A minibinder against a putative bacterial pterin-4-alpha-carbinolamine dehydratase

The binder covers a stretch of this enzyme where an exposed β-strand runs alongside a helix, with loops at the margins. It pairs its first strand with the target's and rests its own helix against the target helix. Every structure and outcome here comes from prediction; nothing has been measured.

Target sequence: MKNVKDLKSGVCIPCEQGGDPMNASQISNYTSQVPQWEVIDKENVAKLMRKFKFKNFIEAISFADKVGALAEKNGHHPKLIVEWGKVTVFWWTHAVGGLHRNDFIMAAKTDDLSIY

Starting binder: DPDRDTTIILENFDNSKGKLGSMKIIYLHKGKEIKAKARKKGDIWEVYDITVKGMSKEAAEKIIRKILERFLMHVFKSKKKPKLVFKDIKLVN

Each step mutates the incumbent, the best binder so far, and is judged against it.

The first step combines p.Ile8Ala and p.Asn15Ile. Ile8 lies in the pairing strand, against target Phe57 and backbone-bonded to Val82; Asn15, further along, grazes the target helix. Predicted binding is sharply reduced, and no reliable complex emerges. Lost hydrophobic bulk or a greasy side chain near the target's acids could be responsible.

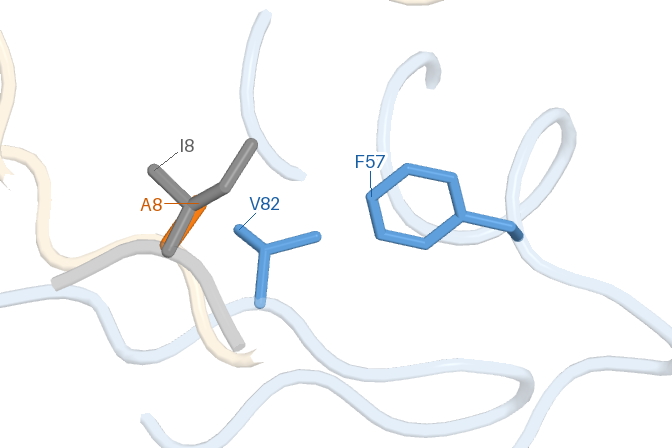
Binder mutation p.Ile8Ala beside target Phe57 and Val82, with the old side chain gray, the new one orange and target residues blue. Dashes in these pictures mark polar contacts in a single prediction; the text goes by what most predictions agree on, which may be fewer bonds.

Next come p.Leu10Pro and p.Arg70Glu. Leu10 meets target Leu80 through both side chain and backbone, while Arg70, in the binder helix, leans on target Ile58. The variant underperforms badly in silico, with no convincing placement. Proline lacks an amide hydrogen and probably disrupts strand pairing, though the charge reversal may contribute.

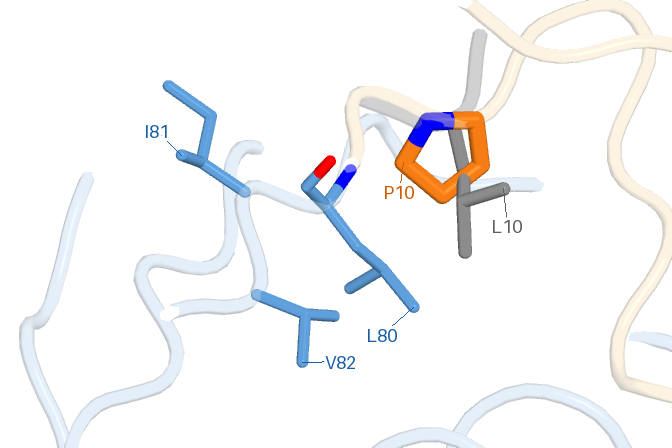
p.Leu10Pro, overlaid on the earlier pose, with target Leu80, Ile81 and Val82.

With p.Asp1Met and p.Phe71Ile, the residues replaced are a terminal aspartate without a steady partner and a helix aromatic lying on target Ile61. The pair is predicted to destabilize the complex greatly. Met1 stays free and Ile71 still reaches Ile61, but binder Asp3, His74 and Lys77 lose their links to target Phe57, Ser62 and Asp65, respectively. The smaller, branched side chain may seat the helix differently.

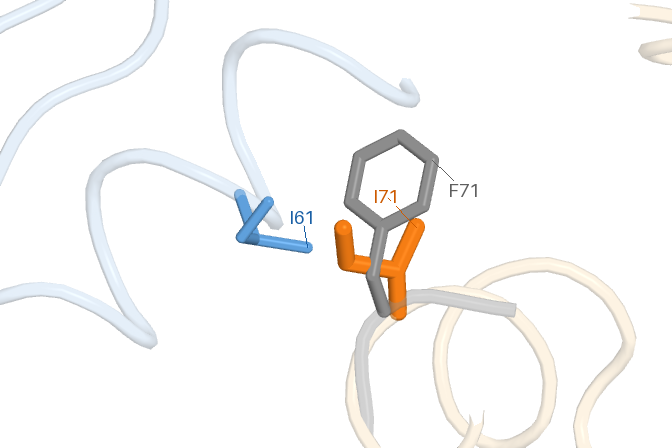
p.Phe71Ile next to target Ile61.

In the strand, p.Ile8Phe and p.Ile9Glu replace the isoleucines touching target Phe57 and Ile81. Predicted binding is essentially unchanged, so the incumbent stays. Phe8 keeps its predecessor's contacts, and Glu9 trades Ile81 for a salt bridge to target Lys79. Binder Thr7 gains a hydrogen bond to target Glu83, while binder Asp14 nears the like-charged target Glu72. Gains and losses may cancel.

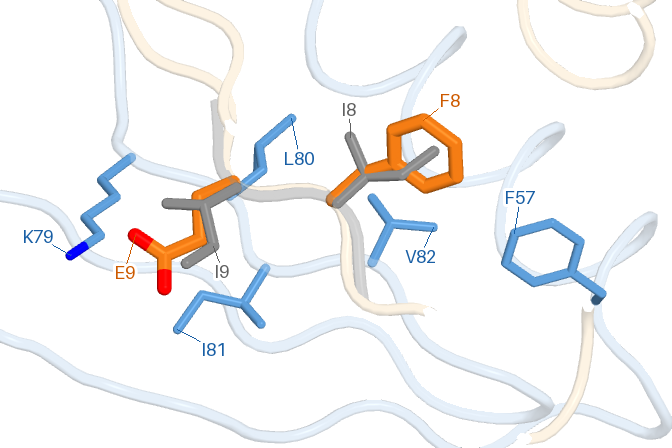
p.Ile8Phe and p.Ile9Glu with target Phe57 and Lys79 through Val82.

The mutations p.Glu11Phe and p.Lys77Leu remove salt bridges, from the binder strand to target Lys79 and from a binder loop to target Asp65. The variant performs about like the incumbent in silico and is not kept. Phe11 lies against Lys79, Leu77 disengages, and the pose moves, gaining contacts at target His77 and Glu72 while losing some at Ile58, Ile61 and Gly68. Neither bridge appears indispensable.

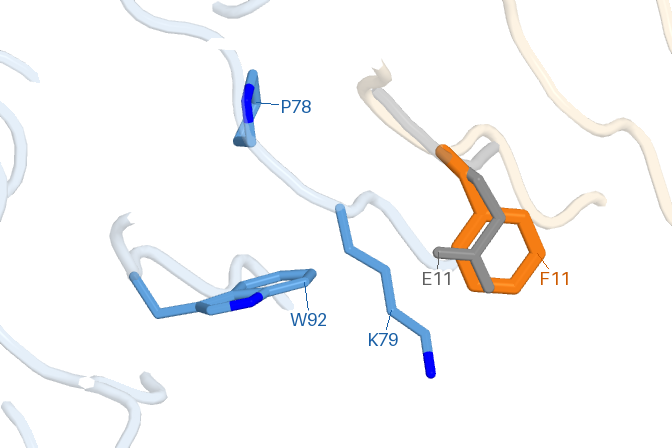
p.Glu11Phe among target Pro78, Lys79 and Trp92.

Then p.Leu10His alters the partner of target Leu80, and p.Val75His a helix residue that just brushes target Asp65. Predicted binding is greatly reduced, leaving no trustworthy pose. A polar ring may sit poorly against Leu80, but either histidine could be the cause.

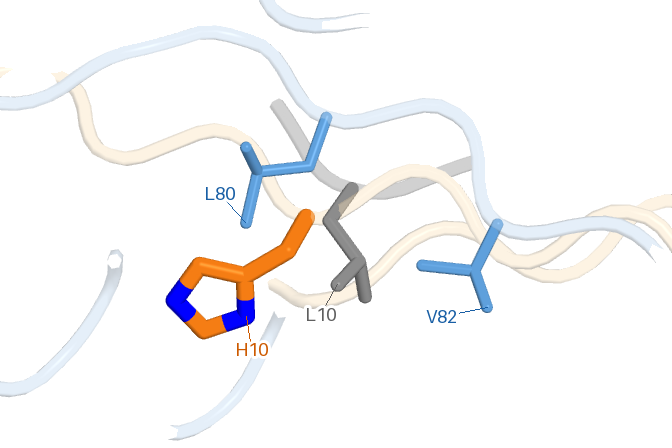
p.Leu10His near target Leu80 and Val82.

The pair p.Thr6Ser and p.Glu11Ala trims strand residues resting on target Phe57 and Lys79. This is predicted to destabilize the complex severely, and no definite arrangement forms. Since Phe11 is tolerated, lost packing or weaker strand propensity seems likelier than lost charge.

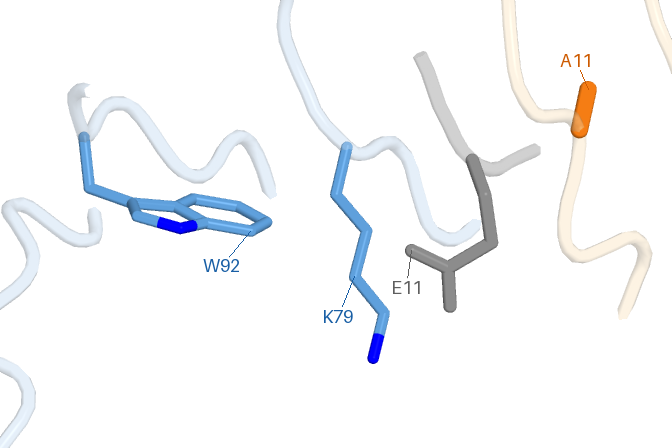
p.Glu11Ala, superposed on the earlier pose, with target Lys79 and Trp92.

In p.Thr6Asn with p.Phe71Glu, the original side chains contact target Phe57 and Ile61. The design underperforms by a wide margin in silico and cannot be placed reliably. Asparagine suits strands less well than threonine, and a carboxylate is probably a poor match for Ile61.

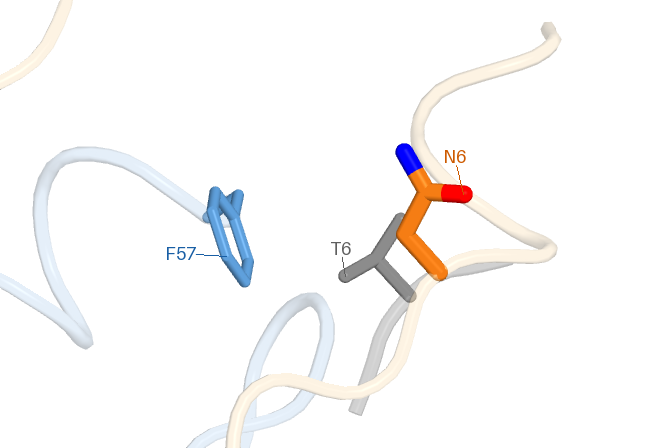
p.Thr6Asn beside target Phe57.

Now p.Asp3Gln changes a loop residue lying on target Phe57 and Trp84, and p.Asn15Arg one that skims target Asp65, Gly68 and Glu72. Predicted binding is improved, and this becomes the incumbent. Gln3 retains the aromatic contacts and Arg15 lies along Asp65, forming a salt bridge, although binder Thr6 leaves Phe57. A cation facing the acidic helix plausibly helps, as may removing a charge beside the aromatics.

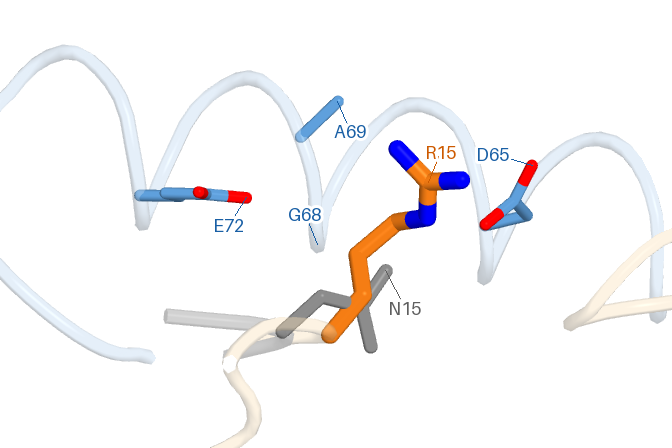
p.Asn15Arg facing target Asp65, Gly68, Ala69 and Glu72.

On that background, p.Leu10Pro accompanies p.Phe13Leu. Both original residues touch target Leu80; Phe13 also covers Gly68 and backbone-bonds to Pro78. Computed binding is heavily reduced, without a credible complex. Proline is again the suspect, so this says little about Leu13.

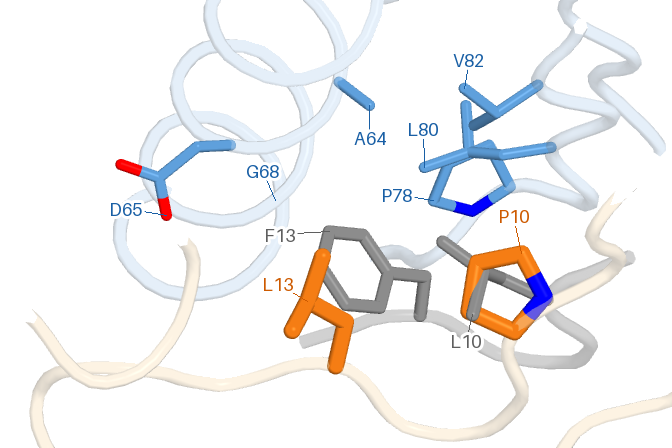
p.Phe13Leu and p.Leu10Pro with target residues including Gly68, Pro78 and Leu80.

The next step, p.Arg4Trp with p.Arg15Tyr, replaces a loop arginine resting on target Trp84 and the strand arginine paired with target Asp65. It falls far below the incumbent in silico, with no settled pose. Tyrosine cannot make the salt bridge, and tryptophan may fit awkwardly against Trp84.

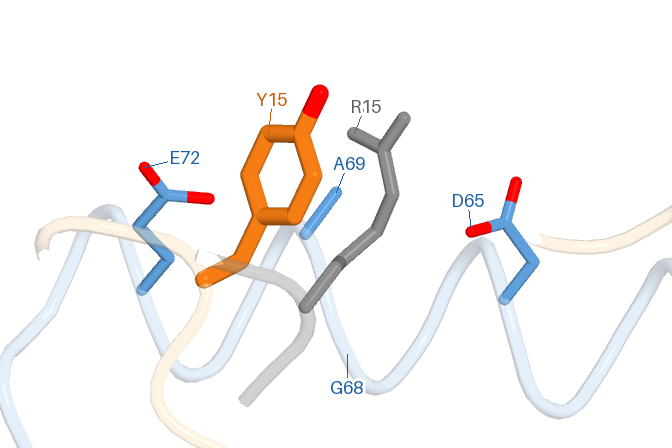
p.Arg15Tyr, mapped onto the earlier pose, with target Asp65, Gly68, Ala69 and Glu72.

The same arginines, partners of target Trp84 and Asp65, undergo p.Arg4Ile and p.Arg15His. Strong destabilization is predicted, and the binder's position is uncertain. Histidine, shorter and mostly neutral, is probably a weak substitute opposite Asp65, but both changes are suspect.

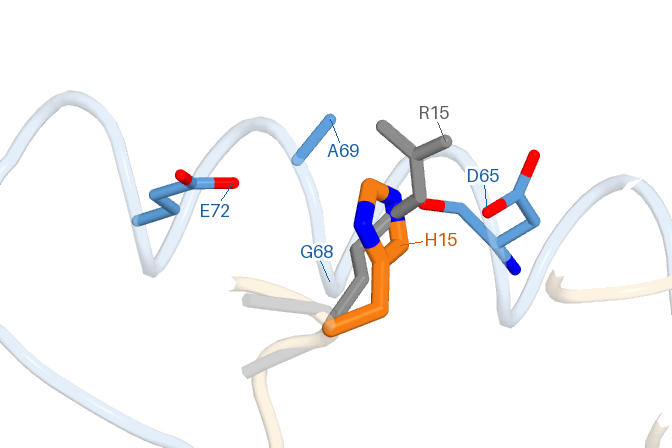
p.Arg15His opposite target Asp65, Gly68, Ala69 and Glu72.

Another step joins p.Arg4Ile, at the contact with target Trp84, to p.Thr7Tyr, where the strand touches target Glu83. Predicted binding is again much reduced, with no dependable docking. Arg15 is intact here, which strengthens the suspicion that Arg4 matters, perhaps through a cation–π interaction, although Tyr7 is never tested alone.

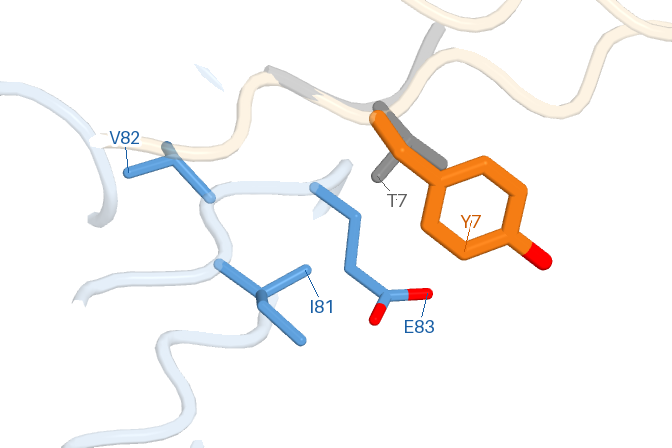
p.Thr7Tyr alongside target Ile81, Val82 and Glu83.

With p.Gln3Arg and p.Ile9Leu, the outgoing residues contact target Phe57 and Trp84, and target Ile81, respectively. The variant markedly underperforms in silico. Arg3 keeps both aromatic partners, while Leu9 only skims the target strand. Glu9 also gave up Ile81 but gained a salt bridge; leucine offers no such compensation. Still, the contacts hardly explain so large a drop.

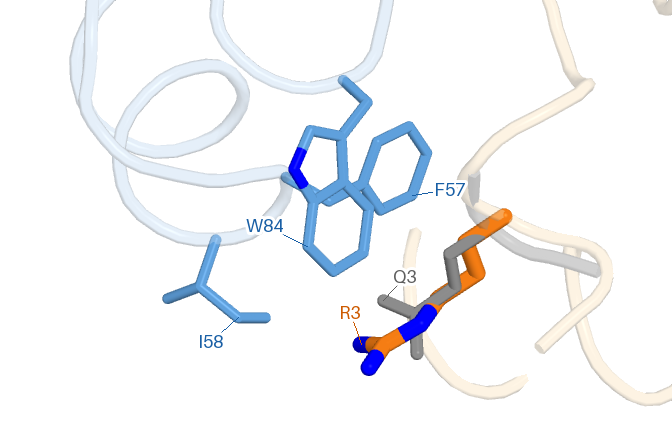
p.Gln3Arg near target Phe57, Ile58 and Trp84.

Then p.Leu10Phe and p.Glu11Gly change the neighbors facing target Leu80 and Lys79. The complex is predicted to be greatly destabilized and has no clear geometry. Phenylalanine may crowd the interface, and glycine may loosen the pairing strand.

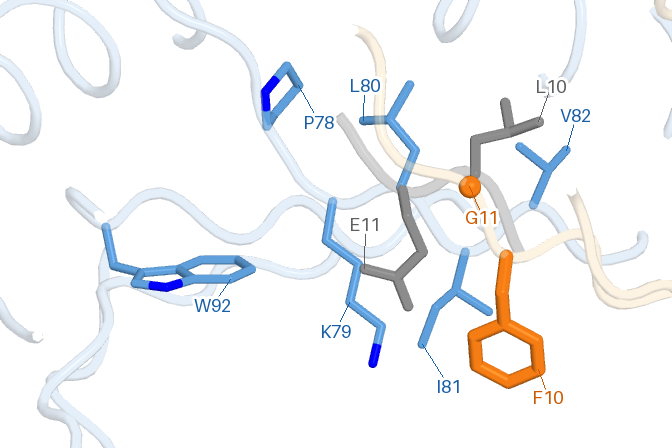
p.Leu10Phe and p.Glu11Gly with target Pro78 through Val82 and Trp92.

The mutations p.Gln3Phe and p.Ile8Val both replace residues touching target Phe57. Predicted binding is about unchanged, and neither is retained. Phe3 contacts Phe57 and Trp84, while Val8 loses Phe57 but keeps the backbone bond to target Val82. That side-chain contact therefore seems dispensable, at least with Phe3 present.

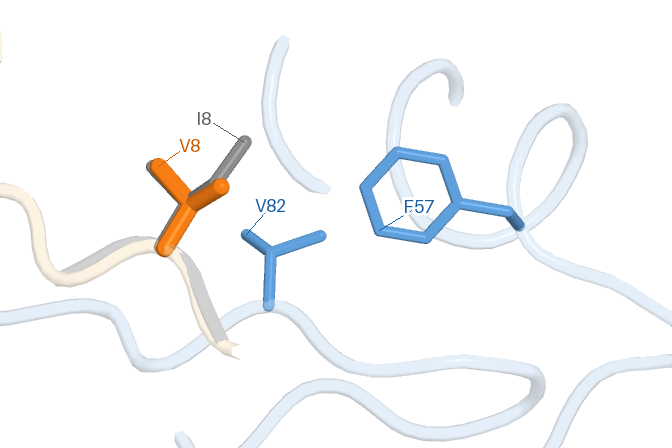
p.Ile8Val beside target Phe57 and Val82.

In p.Asp1Glu with p.Asp14Met, Asp1 grazes target Trp84, while the strand's Asp14 hydrogen-bonds to target His77 but sits close to the like-charged Glu72. This variant outperforms the incumbent in silico and replaces it. Glu1 has no lasting contact, and Met14 only brushes target Glu16, Gly75 and His77. The pose shifts: binder Thr6 regains Phe57, Glu11 reaches Trp92 but loses its salt bridge, Phe13 moves from Gly68 to His94, and Leu10 gives up side-chain contact with Leu80. Relief of charge repulsion is a plausible, unisolated cause.

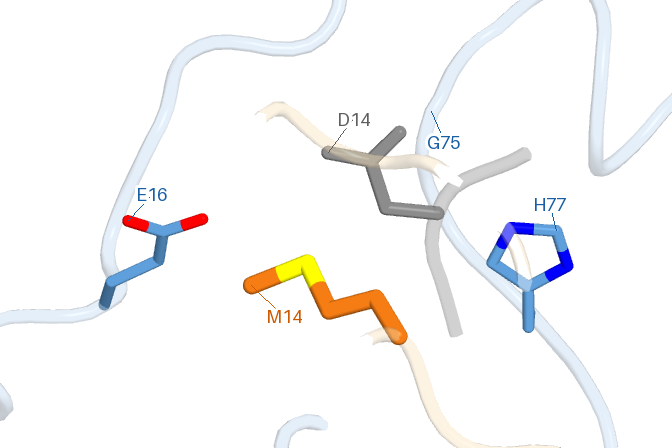
p.Asp14Met with target Glu16, Gly75 and His77, the old binder superposed on the new pose.

This design is the best overall. It carries p.Asp1Glu, p.Asp3Gln, p.Asp14Met and p.Asn15Arg, and its predicted binding is greatly improved over the start, with a confidently modelled interface.

Final binder: EPQRDTTIILENFMRSKGKLGSMKIIYLHKGKEIKAKARKKGDIWEVYDITVKGMSKEAAEKIIRKILERFLMHVFKSKKKPKLVFKDIKLVN

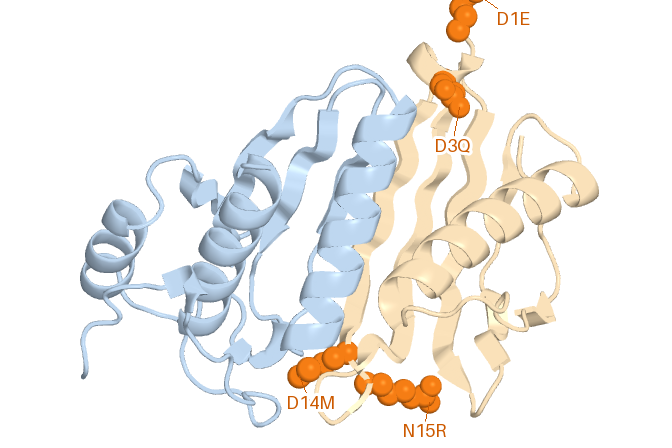
The whole final complex, target pale blue and binder pale orange, with side chains differing from the start as orange spheres.

The predictions favor an intact binder strand, with positions 8, 10 and 12 backbone-bonded to target Val82, Leu80 and Pro78. They favor keeping Leu10 and Thr6, a medium or large hydrophobe at 8, and a substantial side chain at 11 against target Lys79. At the target's Phe57 and Trp84, glutamine or phenylalanine at 3 and arginine at 4 fare well.

The acidic target helix seems to prefer cations and no acid at binder position 14. Arginine is favored at 15, although in the final pose binder Arg70 holds the salt bridge to Asp65. Binder Phe71 is worth keeping to cover target Gly68 and Leu80, while binder Val75 and Phe76 rest on Glu72 and the backbone of residues 17, 18 and 20 bonds to target Glu16, His77 and Glu72. The predictions discourage proline, glycine or alanine in the pairing strand, and smaller or charged replacements for Phe71, though each of these preferences rests on paired mutations.